# Substitutions in a nanobody designed against the flagellar secretion chaperone FliS

The starting design is a 112-residue nanobody modelled on a largely helical surface of FliS from Bacillales. All structures and binding outcomes here come from computation, not measurement. Residues are numbered sequentially along each chain, not by an antibody scheme.

Target sequence: MQNAIQQQYLKVQVETASPGELTLLLYQGMVKSLLLAKSQFAQGNFEAMNESLHKVRAIISELIITLNMDYPIANDLRQLYEFYNRYIAEFMIKRKESMLDDVLEFARGLAETWKKAISSLKTGEQHG

Starting binder sequence: EVQLVESGGGLVQAGGSLRLSCVASGISLSDFLNAWYRQPPGNERDWVATILRGLTAYADSVKGRFTVSRDNAKNTLYLQMNSLEPEDTATYYCWDGEDRIWGQGTLVTVSS

In CDR1, binder Phe32 lies against target Lys55 and Ile59, and binder Leu33 against Ile59 and Glu62. Binder Thr50, Leu52 and Leu55 of CDR2, with framework Trp47, cover a nonpolar patch formed by target Pro19, Leu22, Leu25 and Gly29. Binder Tyr37 and Trp95 hydrogen-bond to target Glu62, and binder Arg53 to target Ser33. Binder Glu98 forms a salt bridge with target Lys55.

Each mutant is made from, and compared with, the best design so far, called the baseline.

## 1. L55M

The L55M substitution is predicted to be inconsequential. At this CDR2 position, methionine rests against target Leu25 just as leucine does. The two are similar in size and both hydrophobic, which probably explains the tolerance. The baseline keeps Leu55.

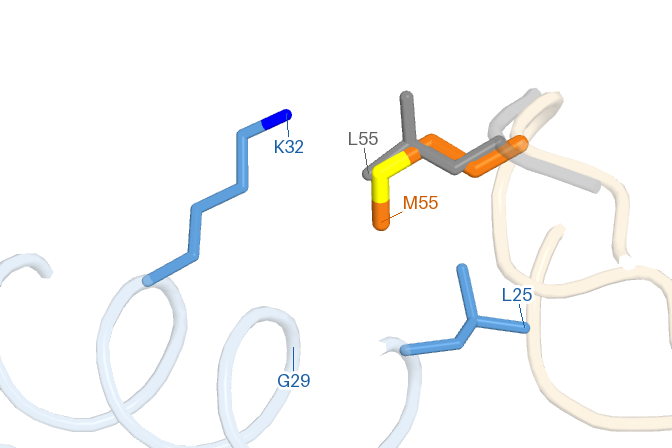
L55M near target Leu25, Gly29 and Lys32, with the old side chain in gray, the new one in orange and target residues in blue. Dashes in these pictures mark polar contacts in a single prediction; the text goes by what most predictions agree on, which may be fewer bonds.

## 2. L29I + D99E

L29I + D99E is computed to enhance affinity. Neither binder position 29 in CDR1 nor 99 in CDR3 touches the target consistently, before or after. Elsewhere, binder Phe32, Leu33 and Leu55 gain packing with target Ala58, Leu26 and Gln28, respectively, while binder Trp95 loses its hydrogen bond to Glu62 and its contact with Ile65.

The benefit may be indirect, through loop shape, and cannot be assigned to either substitution. Both enter the baseline.

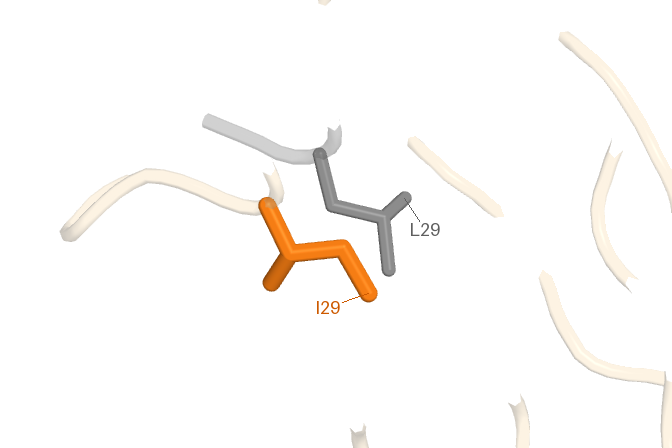
L29I, with no target residue close enough to be drawn.

## 3. E98R

After E98R, the predicted affinity is much lower. The CDR3 glutamate forms a salt bridge with target Lys55, whereas the arginine mutant has no reliable bound pose. Charge reversal would turn that attraction into repulsion, a likely cause of the loss. Glu98 stays.

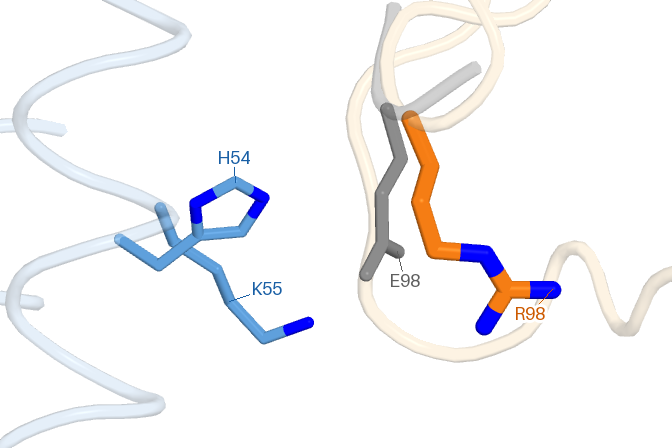
E98R laid onto the baseline pose, near target His54 and Lys55.

## 4. L52I

The modelled effect of L52I on binding is detrimental. In CDR2, Leu52 contacts target Leu25, Gly29 and Ile59. Isoleucine keeps the first two but exchanges Ile59 for Leu26, and binder Thr50 gains a contact with target Leu25. Since size and hydrophobicity are conserved, branching nearer the backbone may be what fits this patch less well. Leu52 is retained.

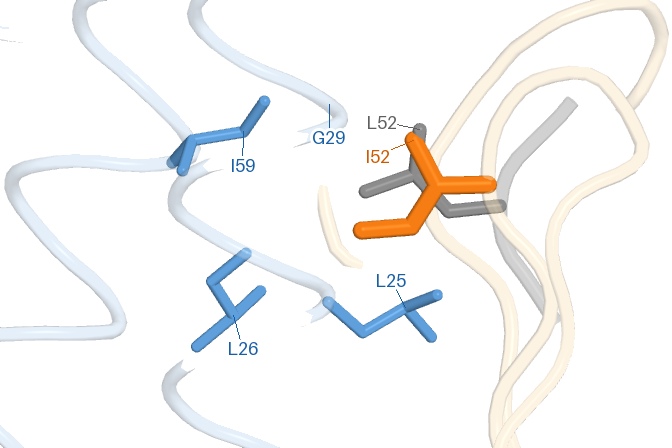
L52I near target Leu25, Leu26, Gly29 and Ile59.

## 5. F32A + A57K

With F32A + A57K, predicted binding appears diminished. Binder Phe32 spans target Lys55, Ala58 and Ile59, while the much smaller alanine makes no lasting contact. In CDR2, Ala57 sits against target Glu21 and Leu25. The lysine replacing it instead touches target Pro19 and hydrogen-bonds to the backbone of Thr66, because the nanobody adopts a different pose.

Either the missing ring or the added bulk could drive this rearrangement. Neither substitution is kept.

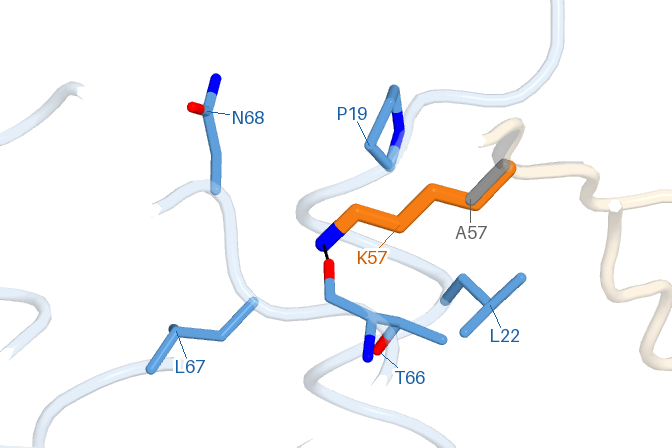
A57K near target Pro19, Leu22 and Thr66, with the old binder laid onto the new pose.

## 6. F32G + A57E

In the F32G + A57E mutant, computed recognition of the target is far poorer than in the baseline. No dependable pose emerges. Glycine removes the side chain that covers target Lys55, Ala58 and Ile59, and glutamate at binder position 57 would bring a like charge toward target Glu21. Both are plausible liabilities, but the pair does not separate them, and both are dropped.

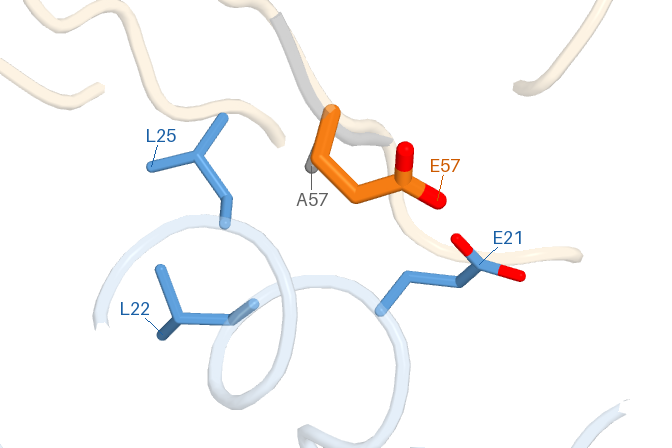
A57E laid onto the baseline pose, near target Glu21, Leu22 and Leu25.

## 7. F32L

F32L is predicted to be strongly detrimental. This single substitution leaves the complex without a well-defined pose, so hydrophobicity alone appears insufficient at binder position 32. A broad, flat ring probably covers target Ala58, Ile59 and the aliphatic stem of Lys55 better than leucine can. Phe32 remains.

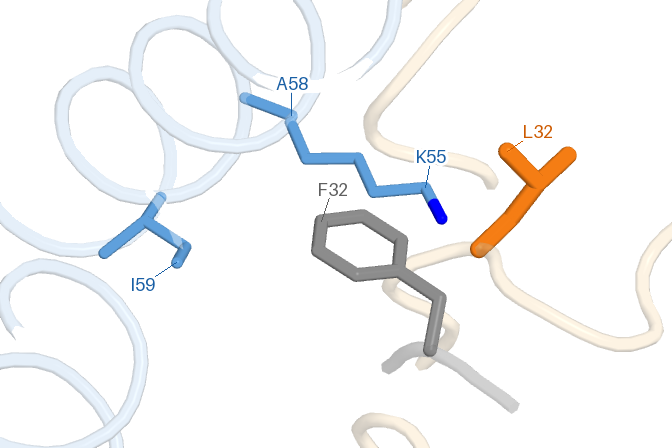
F32L near target Lys55, Ala58 and Ile59.

## 8. T50W + R100T

T50W + R100T is computed to reduce affinity sharply. In the baseline, Thr50 of CDR2 lies against target Leu22, and Arg100 of CDR3 only grazes target Ala58 and Ser61. The mutant cannot be placed with confidence. A bulky indole at position 50 could crowd the interface, although a contribution from R100T cannot be excluded. The baseline is unchanged.

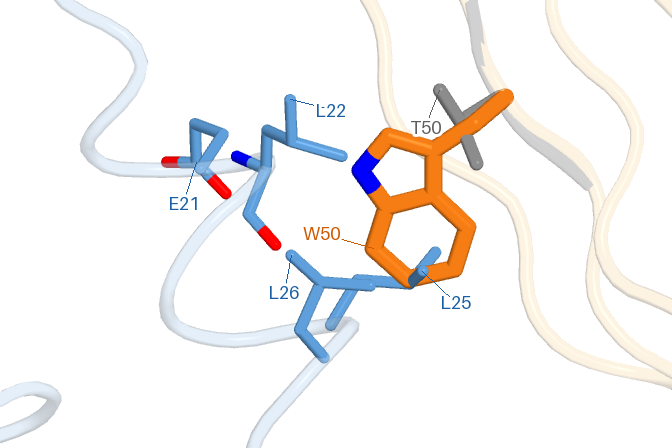
T50W laid onto the baseline pose, near target Glu21, Leu22, Leu25 and Leu26.

## 9. L52F + L55S

After L52F + L55S, the expected affinity is far lower. Binder Leu52 covers target Leu25, Gly29 and Ile59, and binder Leu55 covers Leu25, Gln28 and Lys32. With both replaced, the pose becomes uncertain. Phenylalanine may be too large for its site, and the small, polar serine may leave target Leu25 partly uncovered. Their separate effects are unknown, and both leucines stay.

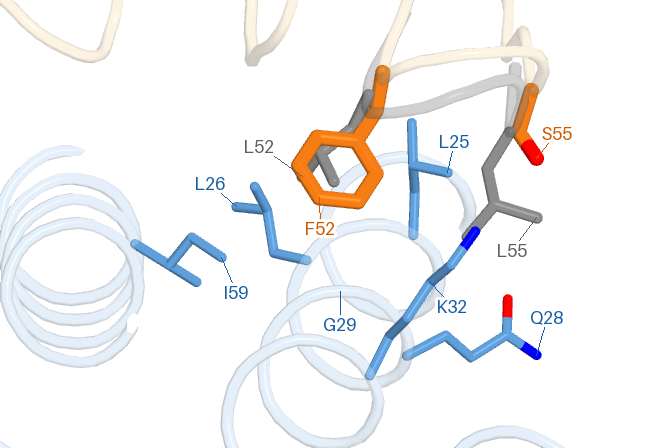
L52F + L55S near target Leu25, Gln28, Gly29, Lys32 and Ile59.

## 10. R100E

The predicted effect of R100E on binding is favorable. Where arginine only brushes target Ala58 and Ser61, glutamate both contacts and hydrogen-bonds to Ser61. A carboxylate is a good acceptor for the serine hydroxyl, and it may also suit nearby target Arg57 better than a positive charge does.

The pose shifts as well. Binder Leu33 gains target Ala58 and Ile59 but loses Leu26, and binder Tyr37 gains Ile65. Binder Phe32 loses target Ala58, and binder Leu55 loses Gln28. The improvement may therefore reflect both the new bond and the repacking. Glu100 joins the baseline.

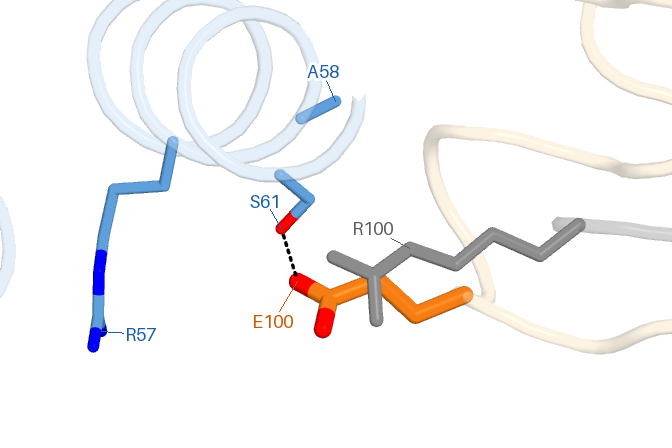
R100E near target Arg57, Ala58 and Ser61.

## 11. L52V

In the presence of L52V, modelled binding appears greatly diminished. Binder Leu52 now touches target Leu25, Leu26 and Ile59, whereas valine yields no convincing pose. Valine branches near the backbone, as isoleucine does, and is one carbon smaller. Both results suggest that the patch favors leucine's shape and reach, and Leu52 is kept.

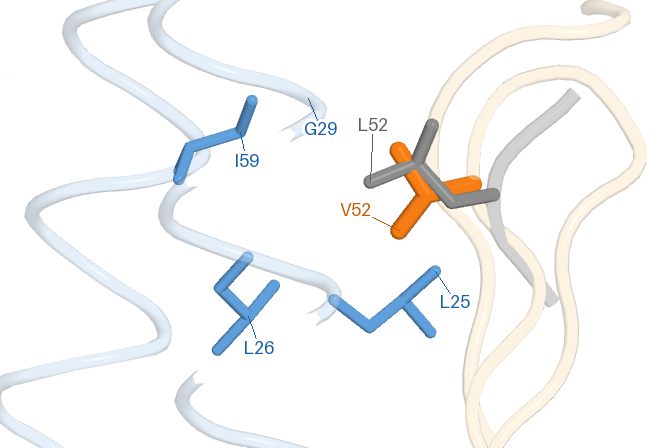
L52V near target Leu25, Leu26, Gly29 and Ile59.

## 12. L33T + R53E

In the L33T + R53E mutant, predicted recognition is much poorer than in the baseline. Each new side chain nevertheless finds a partner. Binder Thr33 hydrogen-bonds to target Glu62, and binder Glu53 turns a like-charge approach to target Lys32 into a salt bridge.

Against this, the packing of binder Leu33 on target Ala58 and Ile59 disappears, as do the hydrogen bond from binder Tyr37 to Glu62 and the salt bridge from binder Glu98 to Lys55. These losses apparently outweigh the gains. Neither substitution can be blamed individually, and neither is carried forward.

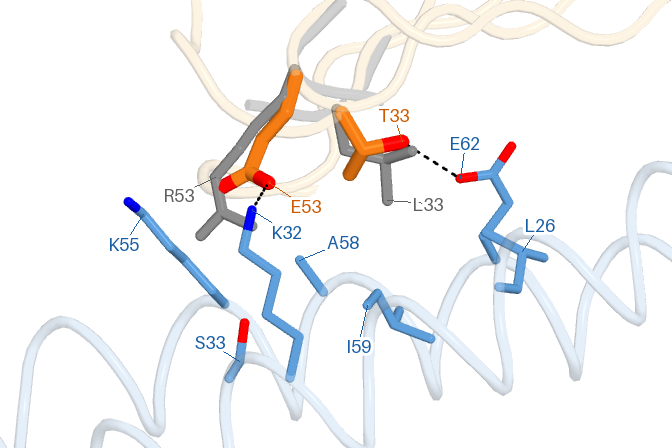
L33T + R53E near target Lys32, Ala58, Ile59 and Glu62.

## 13. F32I

F32I is computed to be highly detrimental. The phenylalanine rests on target Lys55 and Ile59, and without it the nanobody has no clear placement. Isoleucine thus behaves like leucine here, supporting the inference that the size or flatness of the ring matters. Phe32 stays.

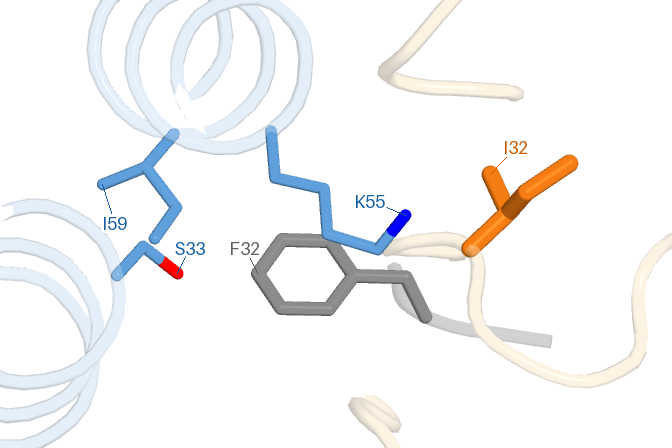
F32I laid onto the baseline pose, near target Ser33, Lys55 and Ile59.

## 14. T50A

T50A is predicted to reduce affinity greatly. In the current pose, binder Thr50 contacts target Leu22 and Glu62 and hydrogen-bonds to the latter. Alanine lacks both the hydroxyl and the branching methyl, and the mutant has no reliable pose. Threonine, which is retained, probably suits this site by serving a nonpolar and an acidic neighbor at once.

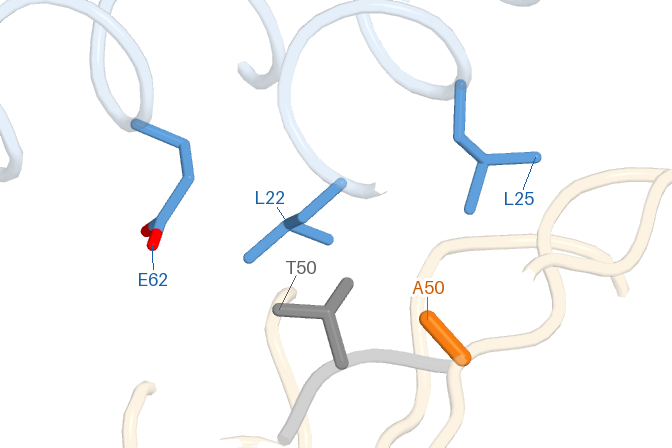
T50A near target Leu22, Leu25 and Glu62.

## 15. F32Q + E100L

After F32Q + E100L, the modelled affinity is much lower. Glutamine replaces the ring on target Lys55 and Ile59 with a polar amide, and the leucine side chain cannot hydrogen-bond to target Ser61. No trustworthy pose results. Given the single mutants at binder position 32, F32Q might suffice to explain the loss, so the cost of E100L is unresolved. Both are discarded.

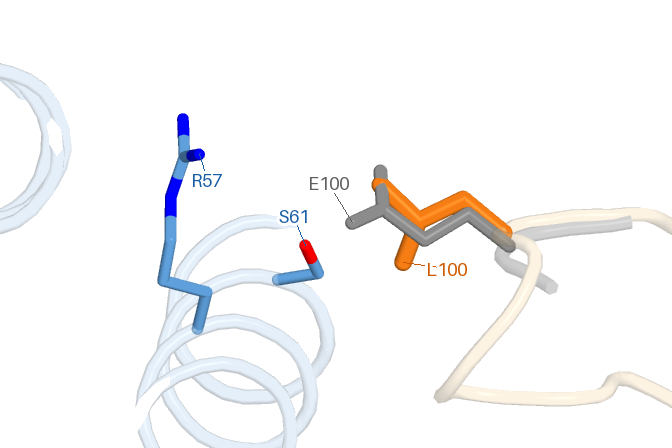
E100L laid onto the baseline pose, near target Arg57 and Ser61.

## 16. T50R

The computed effect of T50R on binding is unfavorable. Arginine could in principle pair with target Glu62, but the nanobody instead takes a different pose. Binder Arg50 lies against target Leu80, Phe83 and Tyr84 and hydrogen-bonds to Tyr84. The original site between target Leu22 and Glu62 may lack room for so long a side chain. The baseline keeps Thr50.

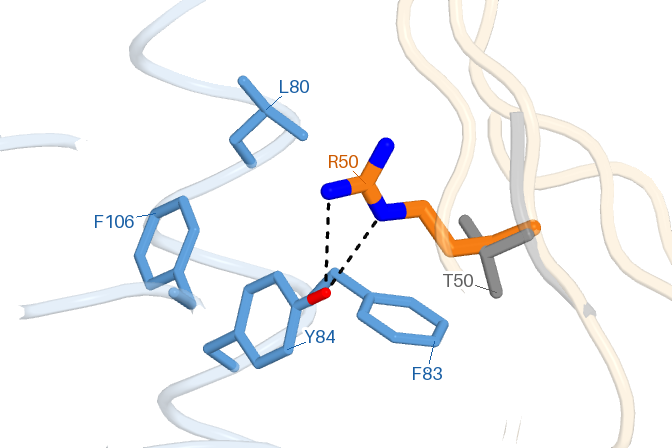
T50R near target Leu80, Phe83, Tyr84 and Phe106, with the old binder laid onto the new pose.

## 17. G97M

With G97M, predicted binding appears severely diminished. Gly97 in CDR3 makes only glancing contact with target Ala58, and the methionine mutant has no well-supported pose. There may be no space for a large side chain against this helix, or the loop may need glycine's backbone freedom. Gly97 remains.

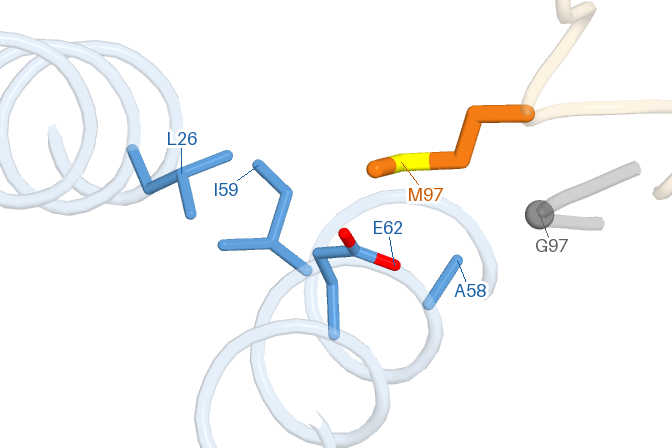
G97M near target Leu26, Ala58, Ile59 and Glu62.

## 18. S30L

In the S30L mutant, computed recognition is improved over the baseline. Neither serine nor leucine at this CDR1 position makes a persistent target contact, and binder Leu52 loses its contacts with target Leu26 and Ile59. The contacts do not explain the gain. Leu30 is carried forward.

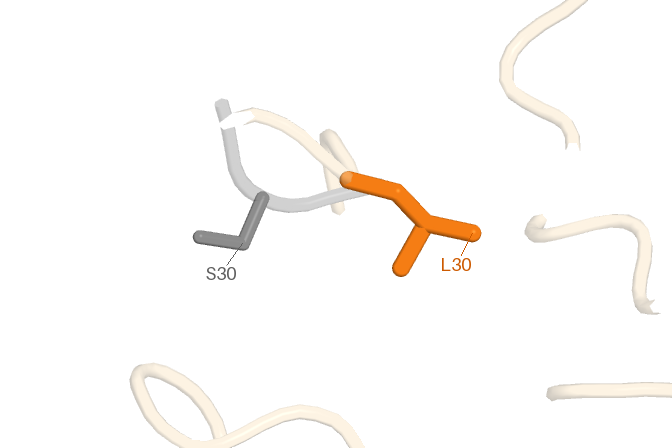
S30L, with no target residue close enough to be drawn.

## Best design and target preferences

The best design carries L29I + S30L + D99E + R100E. It is predicted to bind far better than the starting design, with a confidently modelled interface.

Final binder sequence: EVQLVESGGGLVQAGGSLRLSCVASGISILDFLNAWYRQPPGNERDWVATILRGLTAYADSVKGRFTVSRDNAKNTLYLQMNSLEPEDTATYYCWDGEEEIWGQGTLVTVSS

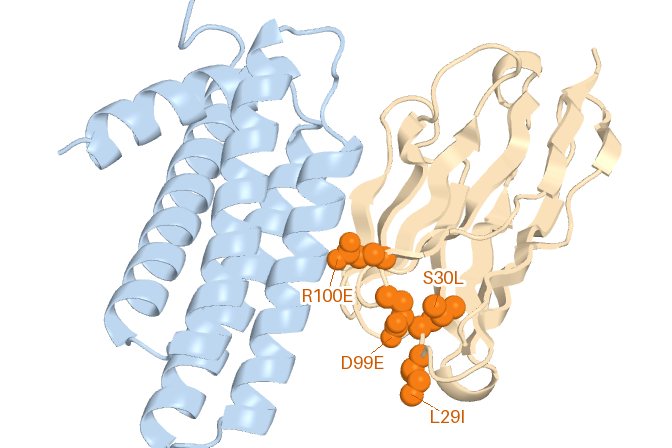
The final complex, with the target in pale blue, the binder in pale orange and side chains that differ from the start as orange spheres.

The predictions favor closely fitted hydrophobic side chains. On the binder, these are phenylalanine at 32 against target Lys55 and Ile59, and leucine at 52 against target Leu25, with leucine or methionine alongside at 55. Threonine is preferred at binder position 50, between target Leu22 and Glu62. Glutamate is favored at binder positions 98 and 100, facing target Lys55 and Ser61, respectively.

Other contacts support the final model but were not tested singly. Binder Leu33 covers target Leu26, Ala58 and Ile59, and binder Trp47, Trp95 and Trp102 add aromatic packing around target Leu22 and Ile65. Binder Tyr37 hydrogen-bonds to target Glu62, and binder Lys63 pairs with target Glu21. Binder Ile29, Leu30 and Glu99 accompany predicted gains without steady contact, the first and last only as a pair.

The predictions disfavor replacing the ring at binder position 32, isoleucine or valine at 52, alanine or arginine at 50, bulk at 97 and a positive charge at 98. They also weigh against gaining new polar contacts at the expense of the existing packing and bonds around target Lys55, Ile59 and Glu62.